# Reading an antibody interface on SdhE, one edit at a time

The target is SdhE from Paracoccaceae, a small protein that helps attach the FAD cofactor to succinate dehydrogenase. The binder is an antibody Fv with a heavy chain (HC) and a light chain (LC). Each chain is numbered sequentially along the sequence shown.

Every structure and ranking here is computed, and no binding has been measured.

Target sequence: MDSVFATGVAAAAPEASDRLKRLRLRCWRRGTREMDLILGPYADGPLGELDPDALDEFERLIEAEDQDLYRWVSAQAAPPPDLAPAVLRIRAHLGVG

Starting binder, HC and LC: VH: EVQLQESGPSLVKPSQTLSLTCSVTGDSISFNYISWIRKFPGNKLEYMGYIASDGSTYYHPSLKSRISITRDTSKNQYYLQLNSVTTEDTATYYCASITGSVWGAGTTVTVSS VL: DIVLTQSPATLSVTPGDSVSLSCRASQSVDFLFHWYQQKSHESPRLLIKYGRKLESGIPSRFSGSGSGTDFTLSINSVETEDFGMYFCQQLFSPPDTFGGGTKLEIK

A model of the two together, with the target as the first chain:
Amino acid sequence: MDSVFATGVAAAAPEASDRLKRLRLRCWRRGTREMDLILGPYADGPLGELDPDALDEFERLIEAEDQDLYRWVSAQAAPPPDLAPAVLRIRAHLGVG
Amino acid sequence: EVQLQESGPSLVKPSQTLSLTCSVTGDSISFNYISWIRKFPGNKLEYMGYIASDGSTYYHPSLKSRISITRDTSKNQYYLQLNSVTTEDTATYYCASITGSVWGAGTTVTVSS
Amino acid sequence: DIVLTQSPATLSVTPGDSVSLSCRASQSVDFLFHWYQQKSHESPRLLIKYGRKLESGIPSRFSGSGSGTDFTLSINSVETEDFGMYFCQQLFSPPDTFGGGTKLEIK
């Protein structure tokens, strides 16, 4: 577990660490309080454990407008199929079905 | 690890300004919002307001005319000012992360002449 | 303001009992809802976030259920360290509000 786990990039290079730090900042500073309260804690924990493909999916997901993101992660609307895996991971983090 | 600690006077006279400091140590990204909450005698909790990472604030409407929440990013400190206090402002004051996962130890402030 | 009504105000139990605490919101708060424990002379401790997600480090005897307006905190087999105050909080609509609390005390 300690020496082998998913990160954003295979090598623990400064660029990989910088990517995760920037993503955490983007999650905490979206400007919509509800989304900060959802994405911020996600970025502080589960995000850093994603494999590179899942991290890429997440980065595409957070380009969406906050209104759409909220409806998807709260299970009030279905996400686009290509974003569904990323949304389902966030729903699991929230305990939302 | 993230820690919050409140500091300030334990006794304030009516009509004065209550000034408290919240000092934050640890991962600064996790403090994008800092909230102030107080607990009155009788165990009633009141959310007073917050300051977001961009400096924007929200204040409870009942306090809006006399509350100010500010920060000094160079010191990792957040400040609460409550003007024109009365005995009804006697409470334990907490700073907390907006998620509620981290709280300071609290500081009890008595407003009395 | 969204009003959170907690019931009962006081719950007297013997260690080993299982209990449920209720919190009802005056309007829907979706899932932006948390449960806290506060013991005498301590800060609040987050137990359940988003209505049903157990916070890291909290014993599995605690669980949360509900969404919208009706939320329940359950404690299976109360232990002596569980006595104290329990508060609910909604974070859906500013101002954030707390319930009046339920005191869990030894019978």
């Amino acid at each position: 577990m300690d020496s082998v786990f998913a990160t954003g990039v295979a090598a623990a290079a400064p660029e990989a660490s910088d990517r995760l730090k920037r993503l955490r900042l983007r999650c905490w500073r979206r400007g919509t309080r509800e989304m900060d309260l959802i994405l911020g804690p996600y970025a502080d924990g589960p995000l850093g454990e994603l494999d590179p493909d899942a991290l890429d999916e997440f980065e595409r997901l957070i380009e969406a407008e906050d209104q759409d993101l909220y409806r998807w992660v709260s299970a009030q609307a279905a996400p686009p199929p290509d974003l569904a895996p990323a949304v389902l991971r966030i729903r699991a983090h929230l305990g939302v079905g | 690890e993230v820690q919050l600690q409140e500091s300030g006077p334990s006794l304030v006279k009516p009509s004065q300004t209550l000034s408290l400091t919240c000092s934050v140590t640890g991962d600064s990204i996790s403090f994008n919002y800092i909230s102030w909450i107080r607990k009155f005698p009788g165990n009633k909790l009141e959310y007073m307001g917050y300051i977001a990472s961009d400096g924007s604030t929200y204040y409870h409407p009942s306090l809006k005319s006399r509350i100010s929440i500010t920060r000094d990013t160079s010191k990792n400190q957040y400040y609460l000012q409550l003007n024109s206090v009365t005995t009804e402002d006697t409470a334990t004051y907490y700073c907390a992360s907006i998620t509620g996962s981290v709280w300071g130890a609290g500081t009890t402030v008595t407003v009395s002449s | 303001d969204i009003v959170l009504t907690q019931s009962p105000a006081t719950l007297s139990v013997t260690p080993g009992d299982s209990v449920s605490l209720s919190c009802r919101a005056s309007q829907s708060v979706d899932f932006l809802f948390h449960w806290y424990q506060q013991k005498s002379h301590e800060s609040p401790r987050l137990l359940i976030k988003y209505g049903r997600k157990l916070e890291s480090g909290i014993p599995s005897r605690f669980s949360g259920s509900g969404s919208g307006t009706d939320f329940t905190l359950s404690i299976n087999s109360v232990e002596t360290e569980d006595f104290g105050m329990y508060f609910c909080q909604q974070l859906f609509s500013p101002p954030d509000t707390f319930g009046g609390g339920t005191k869990l005390e030894i019978k």

The site is mostly helical. Target Arg24, Trp28, Arg29, Arg33, Asp36 and Leu37 face mainly HC, while Ile38, Tyr70, Ser74 and the stretch from Ala92 to Gly97 face LC. It therefore mixes basic, acidic and greasy surface. In the starting model, HC Asp27 forms a salt bridge with target Arg24, LC Asp96 forms one with target Arg33, and LC Phe31 packs against target Ile38, Tyr70, Ser74, Leu94 and Val96.

Each trial applies its edits to the running best, which at first is the starting binder.

## The heavy-chain center, facing Arg29, Arg33 and Asp36

Trial 1 combines HC Tyr33Lys and HC Ser53Tyr. Tyr33, in CDR-H1, hydrogen-bonds to target Asp36 and packs against it; Ser53, in CDR-H2, only grazes target Arg29. The pair ranks level with the running best, so neither edit is kept. Lys33 forms a salt bridge with Asp36, and Tyr53 packs on Arg29. Perhaps the new charge pairing makes up for the lost tyrosine, but the two effects cannot be separated.

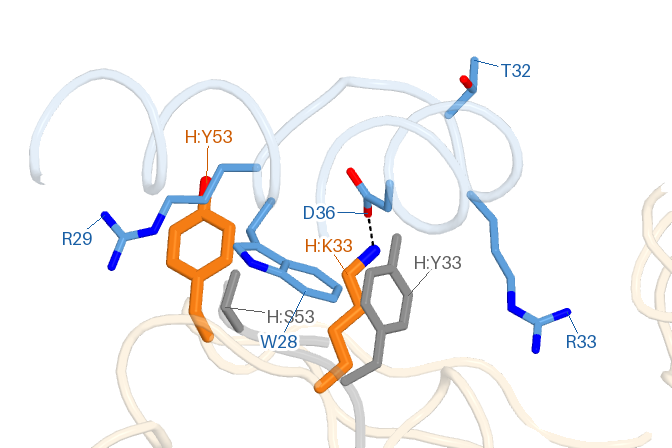
HC Tyr33Lys and Ser53Tyr near target Arg29, Arg33 and Asp36, with old side chains gray, new ones orange and target residues blue. Each close-up shows one of several predicted models, with close polar atoms joined by dashes; the text goes by what most predictions agree on, which may be fewer bonds.

Trial 2 is a single edit, HC Tyr50Lys. Tyr50, in CDR-H2, packs on target Arg33. The edit is predicted to weaken binding greatly and is dropped. The model gives no dependable placement for Lys50, so its contacts cannot be read. A likely reason is that lysine swaps an aromatic ring for a positive charge beside a positively charged arginine.

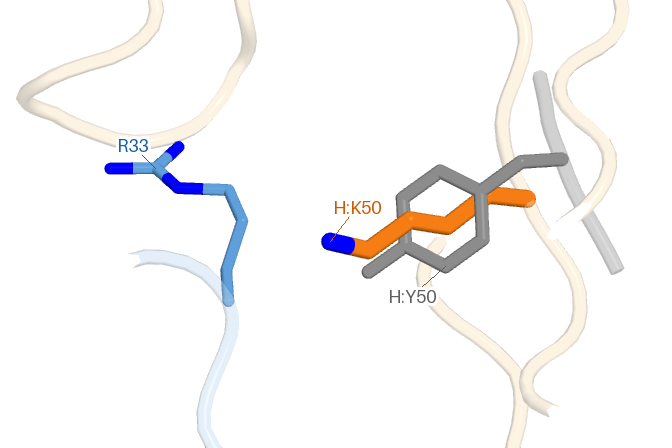
HC Tyr50Lys beside target Arg33.

## The CDR-H1 tip and CDR-L2, facing Trp28, Asp44 and Leu94

Trial 3 pairs HC Phe31His with LC Tyr50Phe. HC Phe31 has no steady target contact, while LC Tyr50 hydrogen-bonds to the backbone of target Leu37 and packs on target Leu94. Together the edits come out ahead in the prediction, and both are carried forward. His31 now hydrogen-bonds to target Trp28 and Asp44 and packs on Trp28. LC Phe50 keeps the Leu94 packing but loses the hydrogen bond. The histidine contacts are the plainer gain, though the pair does not show which edit matters more.

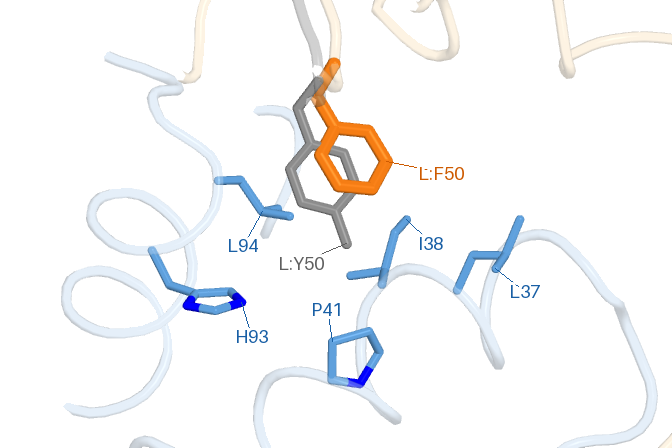
LC Tyr50Phe among target Leu37, Ile38, Pro41, His93 and Leu94.

Trial 4 changes that new histidine alone: HC His31Gln. It gives up the hydrogen bonds to target Trp28 and Asp44 and the packing on Trp28. The edit ranks worse, and His31 stays. Gln31 makes only slight contact with Trp28. Glutamine is polar but has no aromatic ring, which may be why it replaces histidine poorly here.

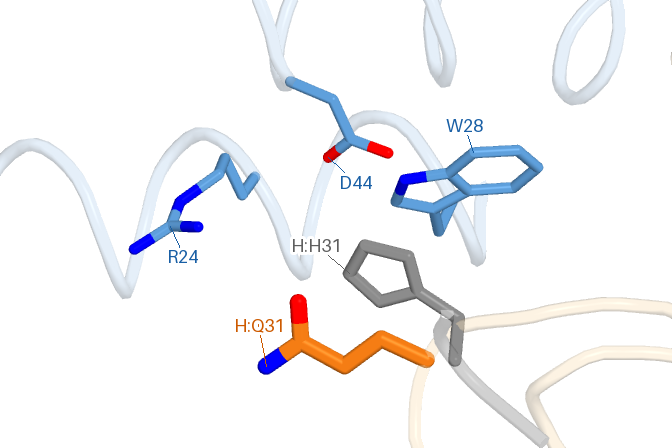
HC His31Gln near target Arg24, Trp28 and Asp44.

## Tyr33 and the light-chain flank

Trial 5 joins HC Tyr33Phe and LC Asp30Lys. Tyr33 packs on target Trp28 and Asp36 and hydrogen-bonds to Asp36; LC Asp30, in CDR-L1, hydrogen-bonds to target Tyr70 and Gln76. The pair is expected to reduce affinity sharply, and neither edit is kept. The predicted pose is too uncertain to interpret. Phenylalanine lacks the hydroxyl and lysine reverses a charge; either could contribute.

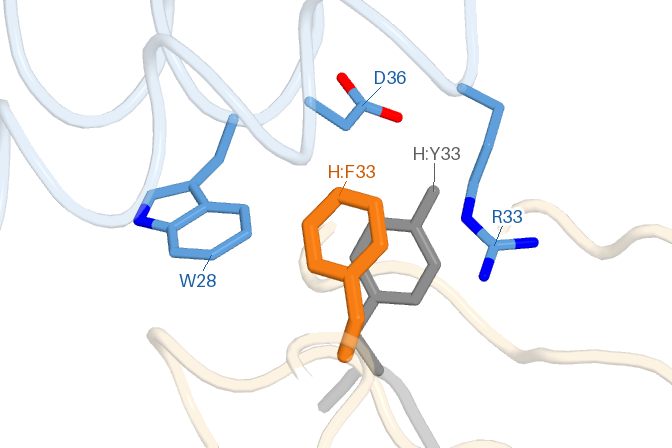
HC Tyr33Phe near target Trp28, Arg33 and Asp36.

Trial 6 combines HC Tyr33Leu with LC Lys53Tyr. Tyr33 has the same contacts as before, and LC Lys53, in CDR-L2, packs on target His93 and Leu94. This version falls far behind in the prediction, leaving the running best unchanged. Again, no pose is reliable enough to describe new contacts. Leucine offers neither ring nor hydroxyl, a plausible handicap beside Trp28 and Asp36, but the LC edit may share the blame.

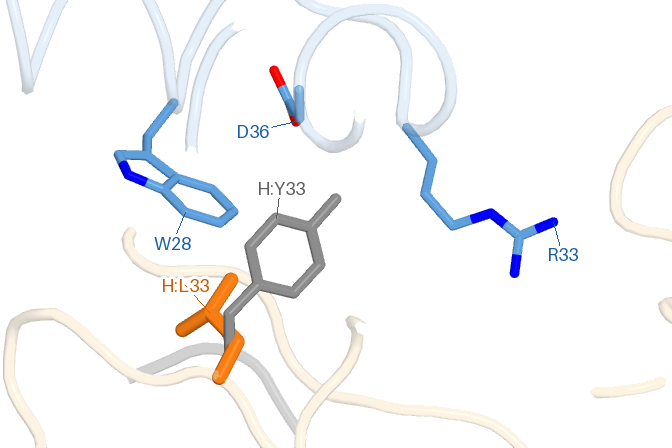
HC Tyr33Leu, laid onto the earlier design's pose, near target Trp28, Arg33 and Asp36.

## The CDR-H2 turn, facing Arg29

Trial 7 is HC Asp54Ser alone. Asp54 packs on target Arg29. The edit ranks better and joins the running best. This is surprising on charge alone, since an acid beside an arginine looks favorable. Ser54 itself hardly meets Arg29, but neighboring Ser53 now hydrogen-bonds to it, and HC Tyr33 and LC Leu91 pack on target Arg33. One possibility is that a smaller, neutral residue suits the turn better.

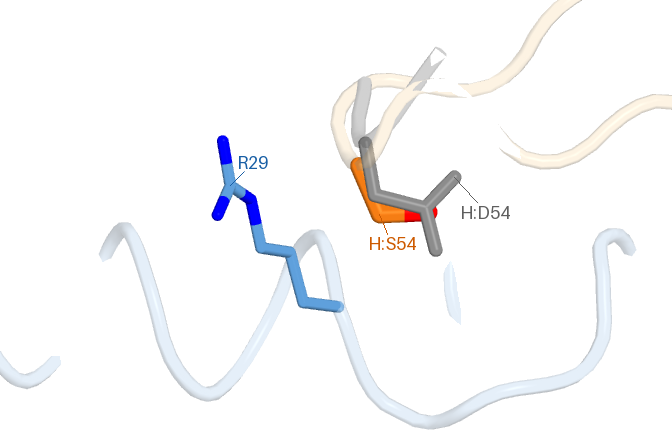
HC Asp54Ser beside target Arg29.

## CDR-H1 and CDR-H3 around Trp28

Trial 8 makes two HC edits, His31Ser and Ile98Asp. His31 hydrogen-bonds to target Trp28 and Asp44 and packs on both; Ile98, in CDR-H3, packs on target Trp28, Arg33 and Leu37. The pair is predicted to weaken binding, and both edits are dropped. Ser31 has no lasting contact, and Asp98 keeps only the Trp28 packing. HC Asn32 and Thr99 gain packing on Trp28 and Leu37, while Ser53 loses its hydrogen bond to Arg29. Losing histidine's ring and isoleucine's greasy surface may both count, in unknown shares.

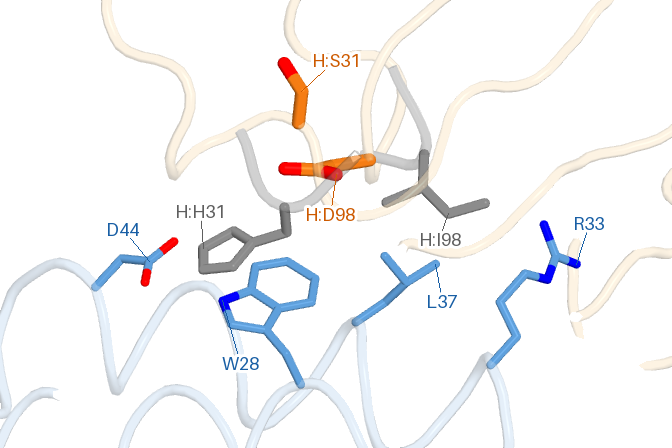
HC His31Ser and Ile98Asp near target Trp28, Arg33, Leu37 and Asp44.

## CDR-H2 and CDR-L3, facing Arg29 and Arg33

Trial 9 brings together HC Ser54Ala and LC Pro94Leu. Ser54 barely reaches target Arg29, and LC Pro94 barely reaches target Glu34. The combination is expected to enhance affinity, so both edits enter the running best. Ala54 packs on Arg29, and LC Leu94 packs on target Arg33, where LC Leu91 no longer does. Added nonpolar contact is a reasonable explanation, but credit cannot be divided.

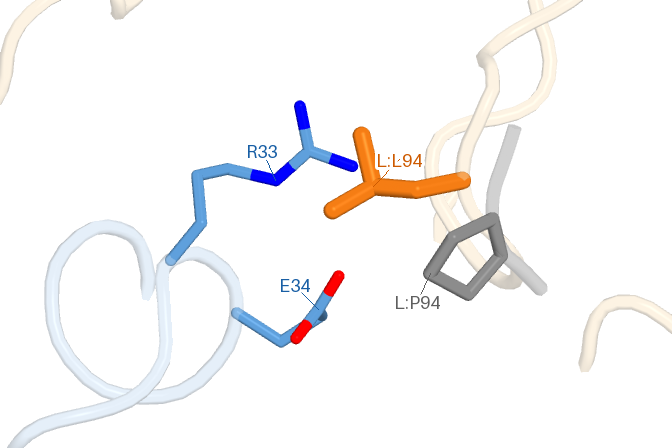
LC Pro94Leu near target Arg33 and Glu34.

## Tyr33 and LC Asp30, facing Asp36 and Gln76

Trial 10 consists of HC Tyr33Asp and LC Asp30Met. Tyr33 still packs on target Trp28 and Asp36 and hydrogen-bonds to Asp36; LC Asp30 still hydrogen-bonds to target Tyr70 and Gln76. The variant ranks far worse, and the edits go no further. Asp33 sits near Asp36, acid against acid, and His31 loses its contacts with Trp28. LC Met30 packs on Gln76 only. Charge repulsion is the likeliest problem, though the methionine cannot be cleared.

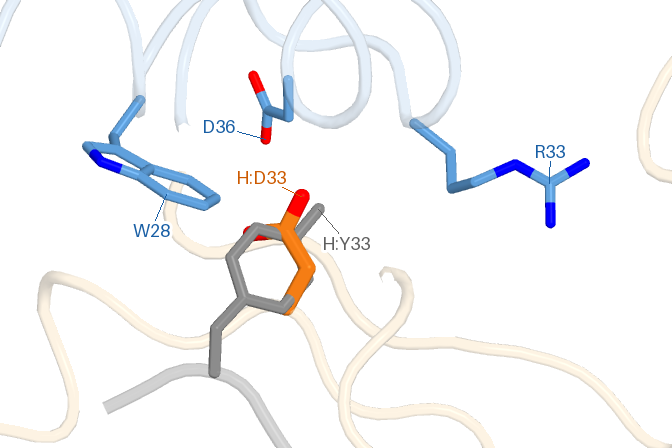
HC Tyr33Asp near target Trp28, Arg33 and Asp36.

## CDR-H2 and CDR-H3, from Arg29 to Leu37

Trial 11 combines HC Ser53Asp and HC Ile98Tyr. Ser53 hydrogen-bonds to target Arg29 and packs on it; Ile98 packs on target Trp28, Arg33 and Leu37. Predicted binding weakens greatly, and neither edit is retained. Yet Asp53 forms a salt bridge with Arg29, and Tyr98 hydrogen-bonds to Arg33 while packing on Arg33 and Leu37. Contacts alone do not explain the drop; tyrosine's greater bulk may fit poorly where isoleucine sat.

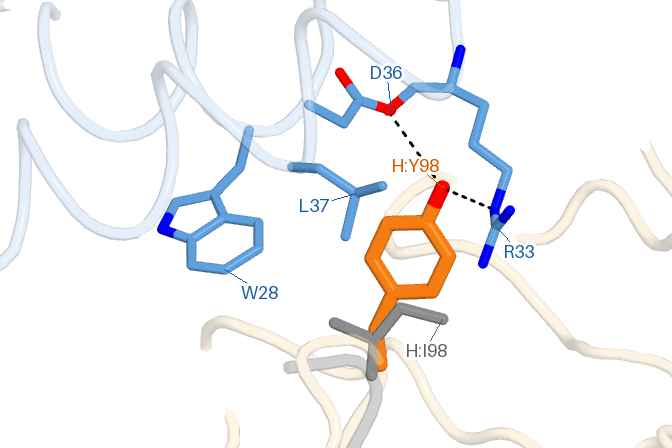
HC Ile98Tyr near target Trp28, Arg33, Asp36 and Leu37.

Trial 12 is HC Ser53Thr alone, at the same serine with the same Arg29 contacts. The prediction barely moves, and serine stays. Thr53 keeps the packing but loses the hydrogen bond, which suggests that this bond adds little. The two side chains are also alike, both small and polar.

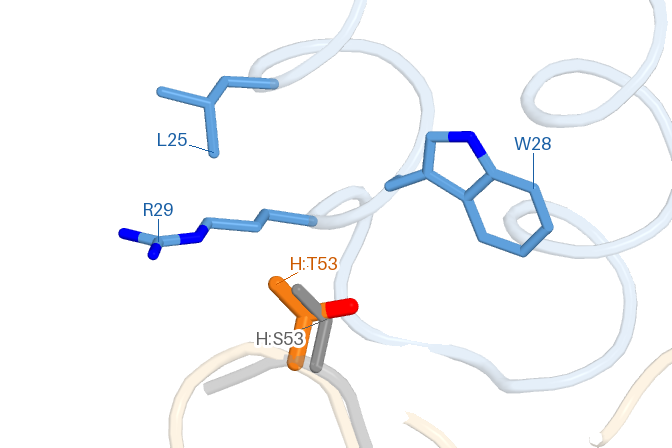
HC Ser53Thr near target Leu25, Trp28 and Arg29.

Trial 13 pairs HC Ala54Trp with HC Ile98Tyr. Ala54 packs on target Arg29, and Ile98 packs on Trp28, Arg33 and Leu37. The double edit comes out far behind and is discarded. Trp54 still packs on Arg29, and Tyr98 again hydrogen-bonds to Arg33, but Ser30 loses its hydrogen bond to Asp44, His31 its bond to Trp28, and Tyr50 its packing on Arg33. Two bulky side chains may disturb their neighbors, though which one does more is unclear.

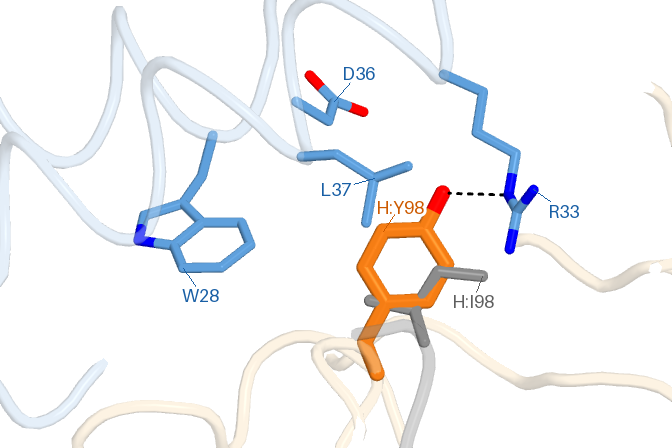
HC Ile98Tyr near target Trp28, Arg33, Asp36 and Leu37.

## Tyr50 and CDR-L3 around Arg33

Trial 14 joins HC Tyr50Gln and LC Leu91Tyr. Tyr50 packs on target Arg33, and the backbone of LC Leu91 hydrogen-bonds to the same arginine. The pair is expected to cut affinity heavily, and the running best stands. Gln50 both hydrogen-bonds to and packs on Arg33, but LC Tyr91 packs on Leu37 and its backbone bond is gone. HC Ile98 also loses its Arg33 packing. Glutamine's missing ring may matter, but the edits are not separated.

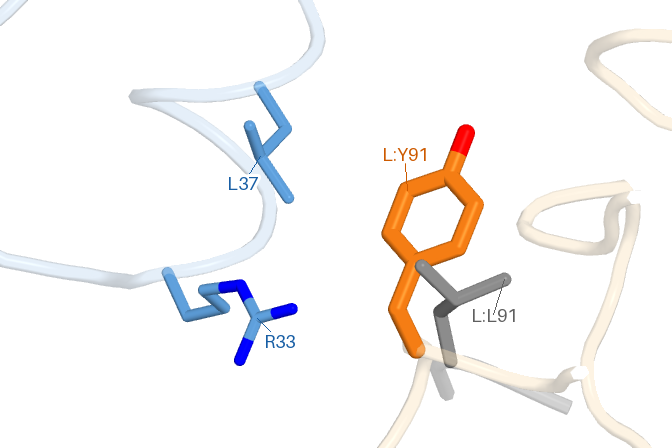
LC Leu91Tyr near target Arg33 and Leu37.

## The outer edges, facing Asp44 and Leu94

Trial 15 combines HC Ser30Lys and LC Phe50Leu. Ser30 hydrogen-bonds to target Asp44, and LC Phe50 packs on target Leu94. The result ranks far worse, so both original residues remain. Lys30 touches Asp44 only lightly despite its opposite charge, and LC Leu50 has just marginal contact with Leu37 and Leu94. The smaller, nonaromatic leucine may cover this patch less well, but either edit could drive the loss.

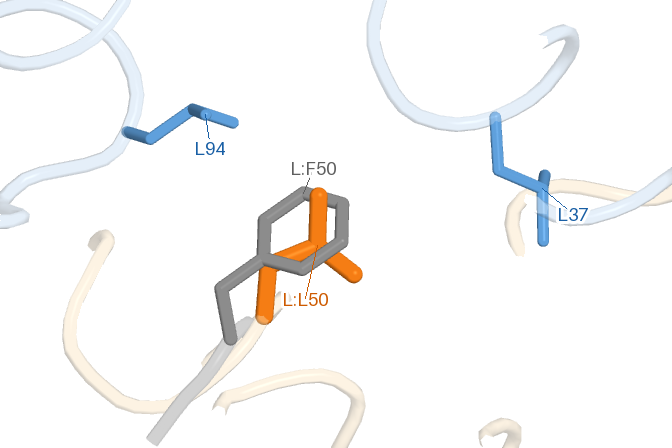
LC Phe50Leu near target Leu37 and Leu94.

The overall best is therefore the design from trial 9. It carries HC Phe31His and Asp54Ala with LC Tyr50Phe and Pro94Leu, and it ranks far better than the starting binder.

Final binder, HC and LC: VH: EVQLQESGPSLVKPSQTLSLTCSVTGDSISHNYISWIRKFPGNKLEYMGYIASAGSTYYHPSLKSRISITRDTSKNQYYLQLNSVTTEDTATYYCASITGSVWGAGTTVTVSS VL: DIVLTQSPATLSVTPGDSVSLSCRASQSVDFLFHWYQQKSHESPRLLIKFGRKLESGIPSRFSGSGSGTDFTLSINSVETEDFGMYFCQQLFSLPDTFGGGTKLEIK

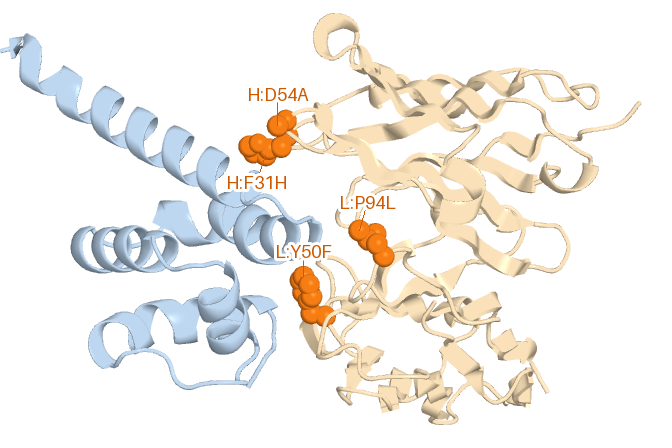
The whole final complex, with the target pale blue, the binder pale orange and the side chains that differ from the start shown as orange spheres.

## What this target wants from a binder

The predictions favor aromatic side chains at the heavy-chain center. HC Tyr50 suits target Arg33: lysine alone does badly, and glutamine fails in company. HC Tyr33 serves Trp28 and Asp36. Lysine, paired with another edit, merely holds level there, while phenylalanine, leucine and aspartate all appear in much weaker pairs. At HC 31, histidine is favored over glutamine, and serine appears only in a weaker pair.

HC 98 seems to want compact, greasy isoleucine, since aspartate and tyrosine occur only in losing combinations. Near Arg29, HC 54 favors a small, neutral residue, while HC 53 accepts serine or threonine equally. An acid at either position gains little from facing an arginine.

On the light chain, Phe50 and Leu94 belong to improved pairs, so their separate value is unproven. Keeping Asp30, Lys53 and Leu91 is the cautious choice, because their replacements appear only in weaker pairs. LC Phe31 and Asp96 anchor the modelled interface but are never varied.

Above all, avoid placing like charges together, as with lysine near Arg33 or aspartate near Asp36, and do not assume that an added hydrogen bond or salt bridge improves the predicted binding.